The target is a PqqD family chaperone of lasso peptide biosynthesis, from Streptomyces.

Target sequence: MRLAQSVSTLDTDDGTVLLHERDGKFYQLNATGSEVLSRLLAGERLPDVVSGIAERSGAVRETVHRDVTALIDRLRGAGLVAP

Starting nanobody, numbered sequentially along the chain: QVQLVESGGGLVQAGDSLRLSCAASGRTSSNYLAGWFRQALGKEREFVAVIAVSTGSTYYTDSVKGRFTISRDNAKNTVYLQMNSLKPEDTAVYYCARRELGPNDGYISFDDFDYWGQGTQVTVSS

Backbone model:
Amino acid sequence: MRLAQSVSTLDTDDGTVLLHERDGKFYQLNATGSEVLSRLLAGERLPDVVSGIAERSGAVRETVHRDVTALIDRLRGAGLVAP
Amino acid sequence: QVQLVESGGGLVQAGDSLRLSCAASGRTSSNYLAGWFRQALGKEREFVAVIAVSTGSTYYTDSVKGRFTISRDNAKNTVYLQMNSLKPEDTAVYYCARRELGPNDGYISFDDFDYWGQGTQVTVSS
């Protein structure tokens, strides 16, 4: 997974903002969403990302898996990431 | 509510510098995005620069990198755009915008800027 060509990131105290330069729109990730994106961009596999989030947060693994999958679908649907 | 007022626009020659100010009044926050946009006659509004004020993280559109600097003064609740080495292509109405940030329960949200100024004209003669 990688960022789409015209997408840039901006760090905030509450997470990462993705800026889609061509349309001037931005998307706010919370801290967990920012971690998920960062780890996937670094080439980590989905099961390892889910495990890491669940261990750190104490959240139920199946809930984390669902939320991470939904995030990926939203990122793809918004044109923010490429395979 | 936040109200934004731009100032500092004007007519300058190519190569000159100009500093725009965006003063905010009303309820204040220490955690926001502040941005500058511009719209030239007959064109769509385009992104220029943005700052996340709590971290100081910035981003600029390619055409202004190295020439423009976005900054802030917390004491004055004001955001600046320092524009150096101005070109005729920089001629536009410049708008400031602000989005208050805060914790988000969802992993991702789709946001627009909440508050916009009325704009200030910058004209760079060739």
């Amino acid at each position: 997974m990688r960022l789409a060509q015209s997408v840039s990131t901006l760090d905030t105290d509450d997470g990462t903002v993705l800026l889609h330069e061509r349309d001037g729109k931005f998307y706010q990730l919370n801290a967990t969403g920012s971690e998920v994106l960062s780890r996937l961009l670094a080439g980590e596999r989905l099961p390892d990302v889910v495990s890491g989030i669940a261990e750190r947060s104490g959240a139920v693994r199946e809930t984390v898996h669902r939320d991470v999958t939904a995030l990926i679908d939203r990122l793809r649907g918004a044109g923010l990431v490429a395979p | 509510q936040v109200q934004l007022v731009e100032s500092g626009g004007g007519l300058v020659q190519a190569g000159d510098s100009l500093r725009l100010s965006c003063a905010a009044s009303g309820r204040t926050s220490s955690n926001y995005l502040a941005g500058w946009f511009r719209q030239a006659l007959g064109k769509e509004r385009e992104f220029v620069a943005v700052i996340a004020v709590s971290t100081g993280s910035t981003y600029y559109t390619d055409s202004v990198k190295g020439r423009f600097t976005i900054s802030r003064d917390n004491a004055k609740n004001t955001v600046y755009l320092q524009m150096n080495s101005l070109k005729p292509e920089d001629t536009a109405v410049y708008y400031c915008a602000r989005r208050e940030l805060g914790p988000n329960d969802g992993y991702i949200s789709f946001d627009d800027f909440d508050y916009w100024g009325q704009g200030t004209q910058v004209t760079v003669s060739s």

All structures and effects on binding described here are computed, not measured.

## Step 1: F113M

Phe113, in the binder's CDR3 loop, rests against Phe26 on a strand of the target. Replacing it with methionine is predicted to be neutral. Met113 lies against the same ring, which suggests that a flexible nonpolar chain serves here about as well as an aromatic one. The starting design is retained.

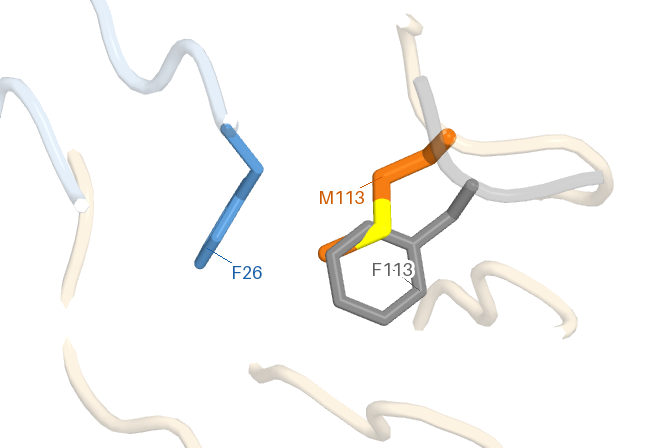
F113M beside target Phe26, with the old side chain in gray, the new one in orange and the target in blue. Throughout, dashed lines are the polar contacts of just the one model drawn; the discussion ignores those that don't recur across predictions.

## Step 2: Y107T

Tyr107 in CDR3 forms a backbone hydrogen bond with target Asn30 and packs against Thr32, Gly33, Asp67, Val68 and Leu71. With threonine in its place, predicted binding is weaker, and the mutation is dropped. The variant has no reliably modelled binding geometry. A small, polar side chain probably covers too little of the surface that the ring occupies.

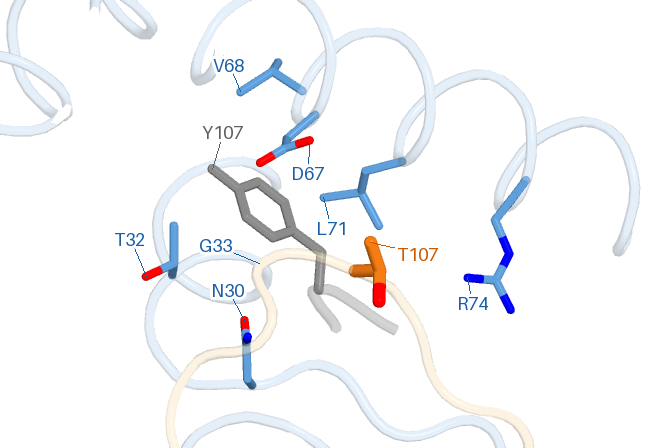
Y107T with target Asn30, Thr32, Gly33, Asp67, Val68, Leu71 and Arg74.

## Step 3: P103V

Pro103, also in CDR3, only grazes Asp14 in a target loop. The mutation to valine is expected neither to help nor to hurt. Valine is just as peripheral, and the rigidity of proline seems to matter little here. Pro103 stays.

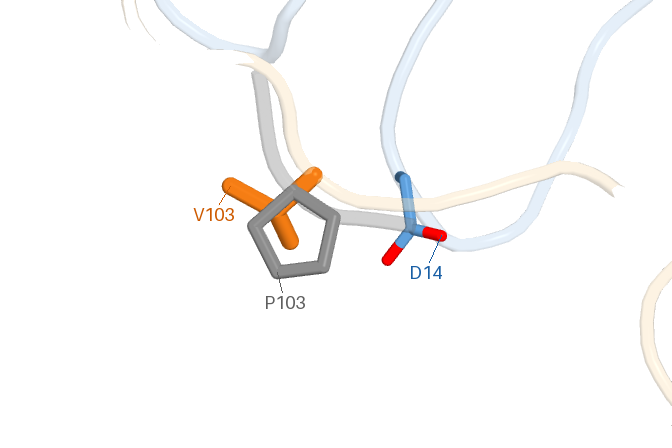
P103V near target Asp14.

## Step 4: L101I/Y107W

Two CDR3 residues change together: Leu101, which touches target Thr12, and Tyr107, which lies between target Asn30 and the helix bearing Leu71. Predicted binding is essentially unchanged, and neither mutation is kept.

Trp107 preserves the tyrosine's contacts and also reaches target Val36. Ile101 only brushes its neighbors, and binder Ser54 loses its hydrogen bond to target Asp13. Gains and losses may cancel, although the two mutations cannot be judged separately.

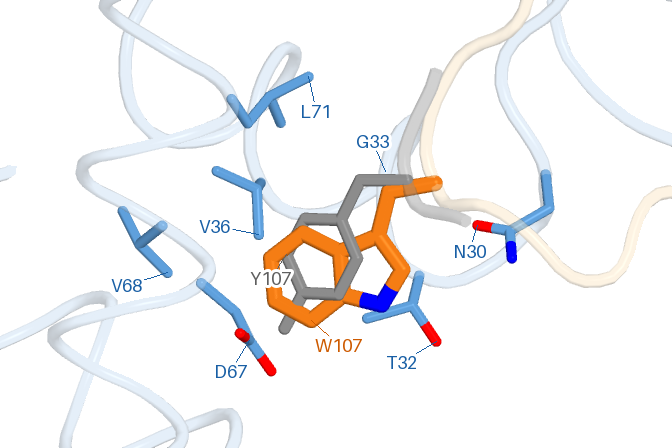
Y107W with target Asn30, Thr32, Gly33, Val36, Asp67, Val68 and Leu71.

## Step 5: S57E

Ser57 in CDR2 sits against target Leu10. Glutamate here is predicted to be neutral, so serine remains. Glu57 forms a hydrogen bond to the backbone of target Asp11, but brings its negative charge close to that residue's own. Binder Phe110 gains contact with target Lys25, while Ser54 lets go of target Asp13. Repulsion plausibly offsets what the new contacts offer.

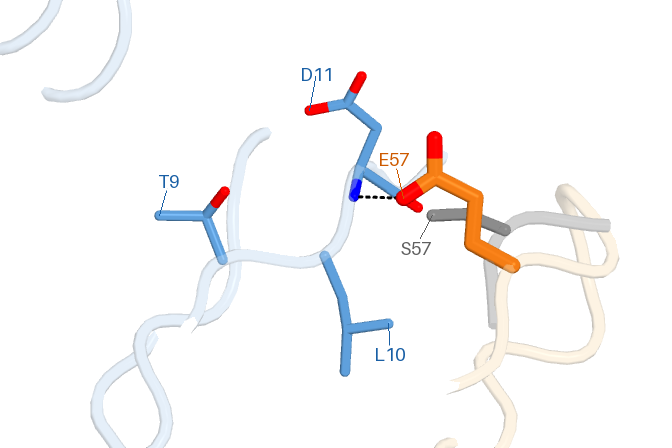
S57E with target Thr9, Leu10 and Asp11.

## Step 6: I108S

Ile108 in CDR3 covers a largely nonpolar patch formed by target Tyr27 and Leu29 and the helical residues Leu71, Arg74 and Leu75. The mutation to serine is predicted to be beneficial, and this variant becomes the best design so far.

Ser108 pairs its backbone with target Gln28, the former partner of binder Ser109. Likewise, binder Gly106 takes over from Tyr107 in pairing with the backbone of target Asn30, and Tyr107 now meets target Tyr27. CDR3 appears to slide by one residue along the target strand. Removing a well-packed side chain may thus pay off when it lets the loop settle differently and a neighbor moves toward the vacated patch.

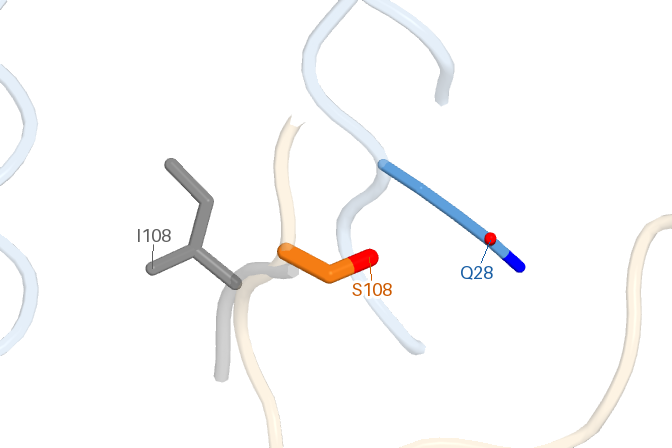
I108S beside target Gln28, with the old binder superimposed on the new pose.

## Step 7: A52F

Ala52 in CDR2 makes only glancing contact with target Asp11 and Thr12. Phenylalanine produces a large predicted loss and is discarded. No dependable model of the complex emerges. The likely cause is crowding, since a lightly touching methyl group need not have room around it for a ring.

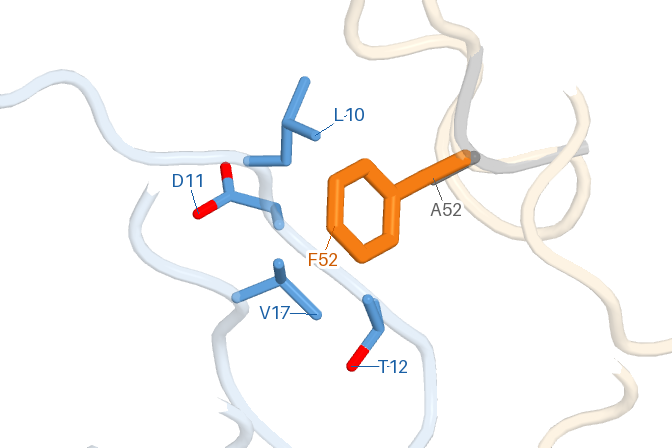
A52F with target Leu10, Asp11, Thr12 and Val17, the variant superimposed on the earlier design's pose.

## Step 8: F110A

In the best design so far, Phe110 of CDR3 packs against target Phe26 and pairs with its backbone. Truncation to alanine is predicted to destabilize the complex severely, so Phe110 is retained.

Ala110 touches target Lys25 instead, and the backbone pairing disappears. Binder Arg99 and Asp111 move against target Phe26, while Tyr59 loses its hydrogen bond to target Ser8. Alanine may offer too little, in either packing or charge, to hold this part of the loop in place.

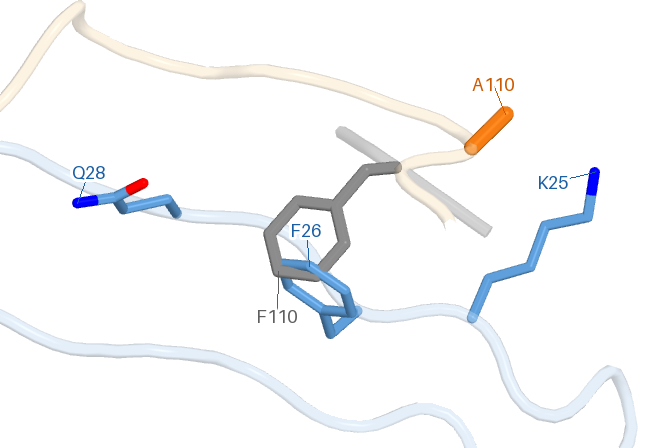
F110A with target Lys25, Phe26 and Gln28.

## Step 9: Y59G

Tyr59 in CDR2 forms hydrogen bonds with target Ser8 and Glu21 and lies against Ser8 and Leu19. With glycine, predicted binding is stronger. The mutation joins I108S in the best design so far.

Gly59 itself hardly reaches the target, but its neighbors find new partners. Binder Phe47 meets target Gly24, Val50 meets Phe26, and Thr61 exchanges a hydrogen bond with the side chain of target Glu21 for one with its backbone. The tyrosine, despite its own contacts, may have kept this face of the nanobody from seating well.

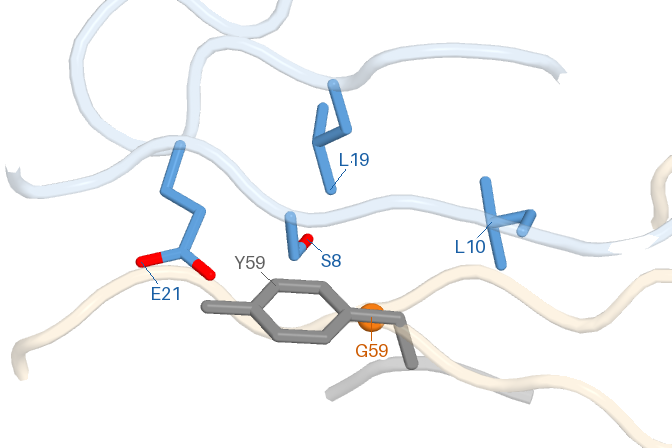
Y59G with target Ser8, Leu10, Leu19 and Glu21.

## Step 10: L33Q/S109D

Leu33 in CDR1 touches target Phe26, and Ser109 in CDR3 touches target Tyr27. Changing them to glutamine and aspartate is expected to hurt badly, and the pair is rejected. The binder can no longer be placed with confidence. Both mutations increase polarity beside aromatic rings, where shedding water would be costly, but either could be responsible.

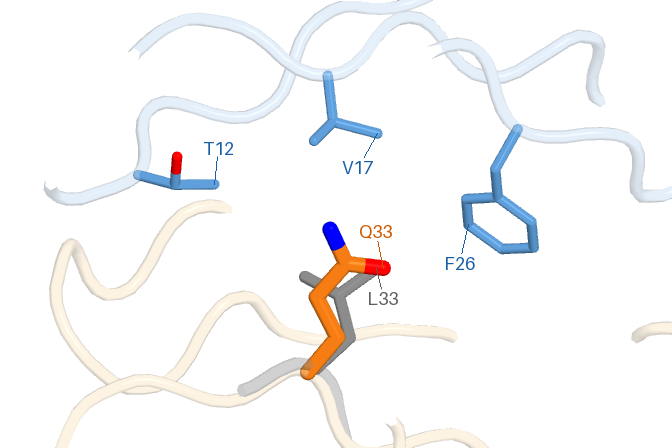
L33Q with target Thr12, Val17 and Phe26, the variant superimposed on the earlier design's pose.

## Step 11: G59N/L101N

Asparagine replaces both Gly59, which skims target Ser8, Leu10 and Leu19, and Leu101, which rests on target Thr12. Predicted binding is much weaker, and neither change is carried forward.

Asn59 touches target Ser8 and bonds to the backbone of Thr9, whereas Asn101 scarcely reaches Gln28. The binder shifts, taking its Phe47 and Val50 off target Phe26. Refilling the space at 59 or losing nonpolar contact at 101 could each account for the loss.

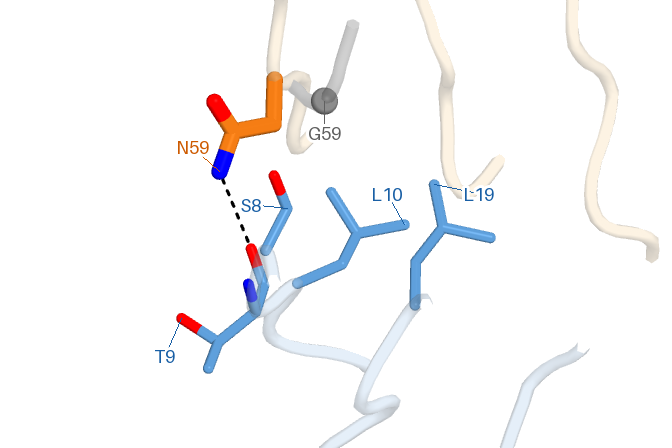
G59N with target Ser8, Thr9, Leu10 and Leu19.

## Step 12: F110D

Binder Phe110, still engaging target Phe26 through both ring and backbone, is changed to aspartate. The mutation is predicted to be neutral and is not adopted.

Asp110 has only marginal contact with target Lys25 and Phe26, and binder Phe47 shifts toward target Glu21 and Asp23. A ring at 110 therefore seems dispensable in this design. Attraction to Lys25 might compensate in a way that alanine could not, but no salt bridge is modelled, and the alanine variant still carried Tyr59. The contacts leave the difference unexplained.

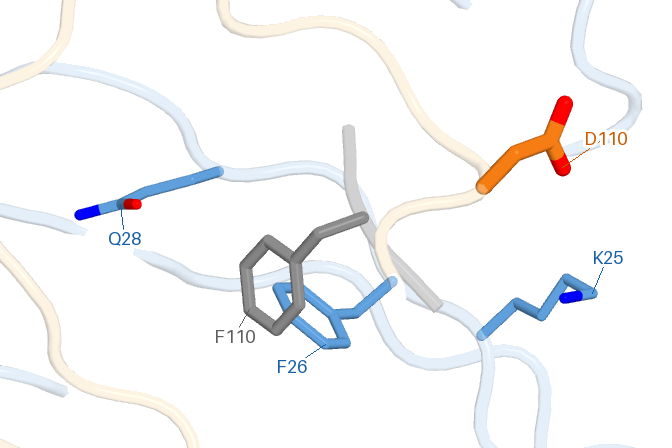
F110D with target Lys25, Phe26 and Gln28.

## Step 13: F110R

The same binder phenylalanine, lying on target Phe26, now becomes arginine. The result is a predicted loss, and Phe110 stays. Arg110 packs against target Tyr27, gives up the backbone pairing with Phe26 and places its positive charge near Lys25. Since aspartate is tolerated, repulsion from this lysine is a reasonable explanation.

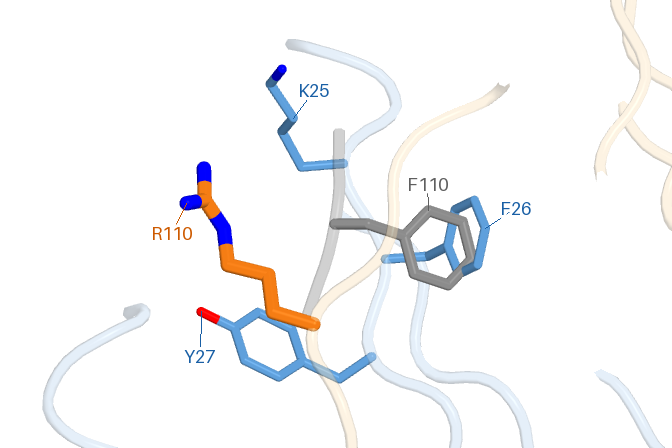
F110R with target Lys25, Phe26 and Tyr27, the old binder superimposed on the new pose.

## Step 14: D112L

Asp112 in CDR3 has no persistent contact with the target. Leucine leaves predicted binding about where it was. It too stays clear of the target, which probably explains why so different a side chain matters so little. The best design so far is unchanged.

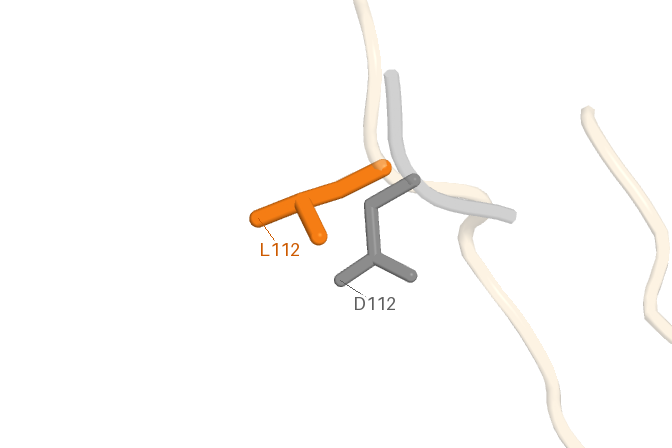
D112L, with no target residue close enough to be drawn.

## Step 15: L101F

Binder Leu101, in contact with target Thr12, is enlarged to phenylalanine. This is predicted to be deleterious, so leucine is kept. The ring reaches target Thr12, Val17 and Gln28, but binder Val50 loses target Leu10 and Phe26, and Phe47 also leaves Phe26. The extra bulk may improve local packing at the expense of the overall fit.

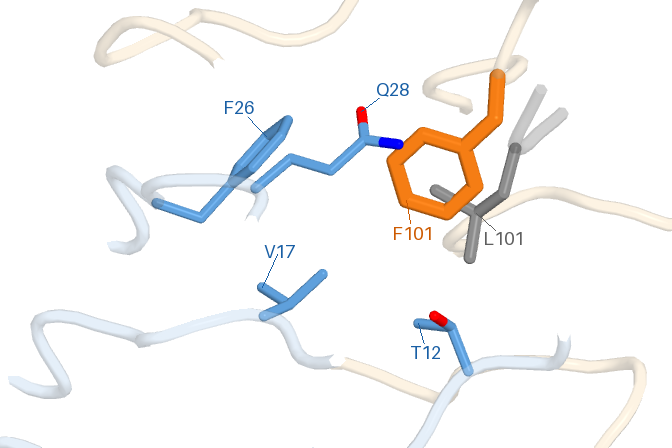
L101F with target Thr12, Val17, Phe26 and Gln28.

## Step 16: N104R

Asn104 in CDR3 lies against target Gln28. Arginine is expected to hurt and is not retained. Arg104 touches the same glutamine without finding a charged partner, while binder Phe47 and Val50 come away from target Phe26. Those contacts also vanish in the neutral F110D variant, so they do not by themselves explain the outcome.

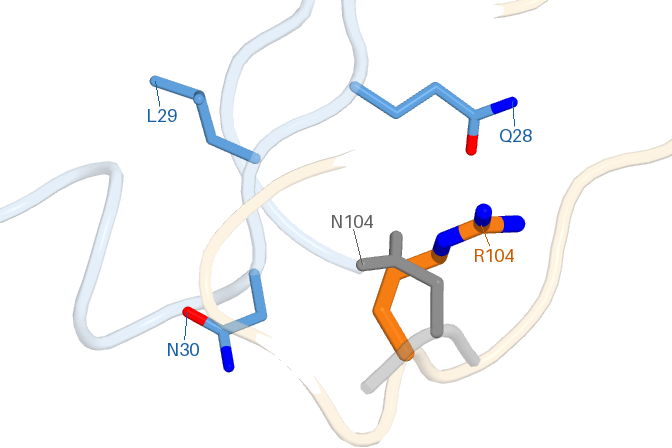
N104R with target Gln28, Leu29 and Asn30.

## Step 17: L101M/F110Y

Methionine replaces binder Leu101, next to target Thr12, and tyrosine replaces Phe110, next to target Phe26. Together they are predicted to destabilize the complex, and both are dropped.

Met101 trades target Thr12 for Gln28. Tyr110 lies against target Lys25 and Tyr27 without pairing to Phe26, and binder Asp62 loses its salt bridge to target Arg22. These conservative changes appear to reseat the binder, though their separate contributions are unknown.

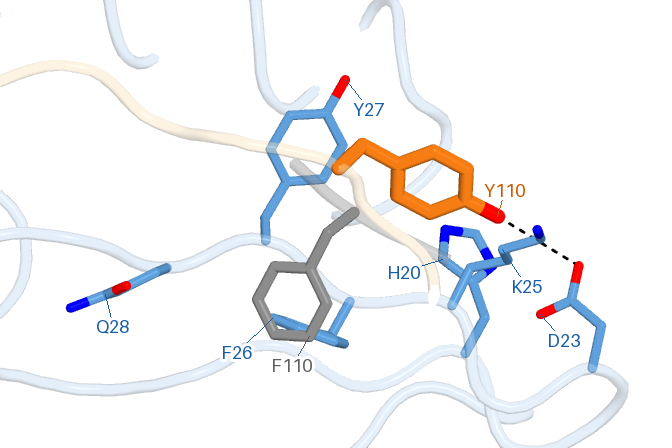
F110Y with target His20, Asp23, Lys25, Phe26, Tyr27 and Gln28.

## Step 18: G102T/Y107I

Gly102 in CDR3 forms a hydrogen bond to target Gln28 through its backbone. Binder Tyr107 by now covers target Tyr27, Leu71, Arg74 and Leu75, much of the patch once held by Ile108. Threonine at 102 with isoleucine at 107 gives a predicted gain, and both enter the best design so far.

Thr102 keeps the bond to Gln28, while Ile107 gains target Leu29 and releases Leu75. Isoleucine may suit this leucine-rich patch, and threonine may stiffen the loop, but neither can be credited alone. Compared with the threonine of step 2, Ile107 is larger, wholly nonpolar and set in a shifted loop.

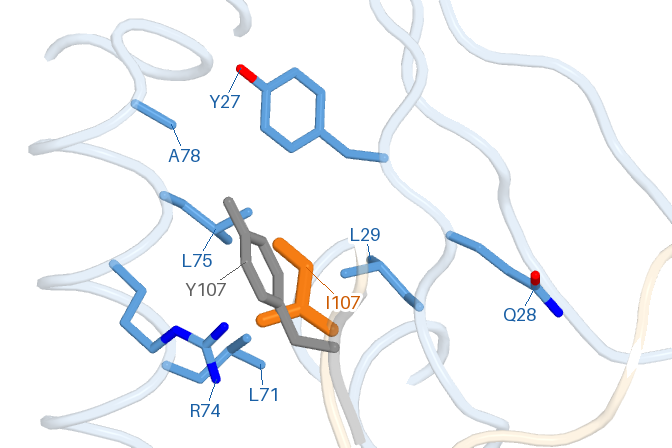
Y107I with target Tyr27, Gln28, Leu29, Leu71, Arg74, Leu75 and Ala78.

## Step 19: G59Y/S109F

Binder Gly59, only faintly in contact with target Leu10 and Leu19, reverts to tyrosine, while Ser109, against target Tyr27, becomes phenylalanine. The pair is predicted to be strongly deleterious and is discarded.

Tyr59 recovers its hydrogen bonds to target Ser8 and Glu21, and Phe109 remains on Tyr27. However, binder Phe47 leaves target Gly24, Thr61 loses the backbone of Glu21, and Lys65 loses its salt bridge to that glutamate. This partly reverses step 9 and again suggests that bulk at 59 is unwelcome, although Phe109 may share the blame.

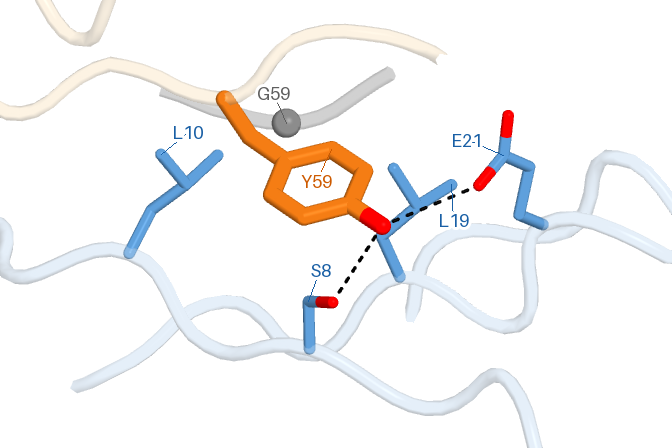
G59Y with target Ser8, Leu10, Leu19 and Glu21.

## The resulting design

The best design overall comes from step 18 and carries Y59G/G102T/Y107I/I108S. Its interface is modelled with confidence, and its predicted binding is much stronger than that of the starting nanobody.

Final sequence: QVQLVESGGGLVQAGDSLRLSCAASGRTSSNYLAGWFRQALGKEREFVAVIAVSTGSTGYTDSVKGRFTISRDNAKNTVYLQMNSLKPEDTAVYYCARRELTPNDGISSFDDFDYWGQGTQVTVSS

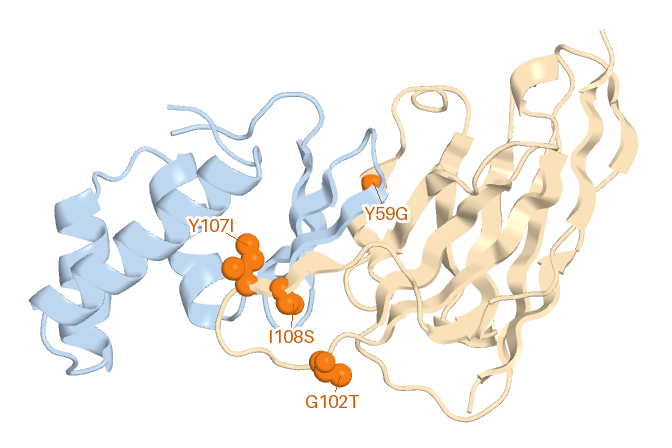
The final complex, with the target in pale blue, the binder in pale orange and the side chains that differ from the start as orange spheres.

## What the target wants

The predictions favor a CDR3 that runs along the target strand, with the backbones of binder Gly106, Ser108 and Phe110 paired to target Asn30, Gln28 and Phe26. They favor a small residue at 108 and a substantial hydrophobic one at 107, facing target Tyr27, Leu29, Leu71 and Arg74. Target Phe26 is the other nonpolar center, surrounded by binder Leu33, Phe47, Val50, Phe110 and Phe113. Methionine can substitute at 113 and aspartate at 110, while nothing tried at 101 improves on leucine.

Around this core, the models favor glycine at 59, which seems to let the framework settle against the target. There, binder Thr61 and Lys65 engage target Glu21, and Asp62 pairs with Arg22. Binder Asn31, Ser54, Thr55 and Ser57 supply hydrogen bonds to the target stretch from Asp11 to Asp14.

The predictions disfavor a ring at 52 or 101, bulk at 59, arginine at 104, and alanine or arginine at 110. They also disfavor threonine at 107 in the starting loop and, in combination, more polar residues at 33 and 109. Throughout, they reward side chains that let the whole binder fit, even when those side chains make little contact themselves.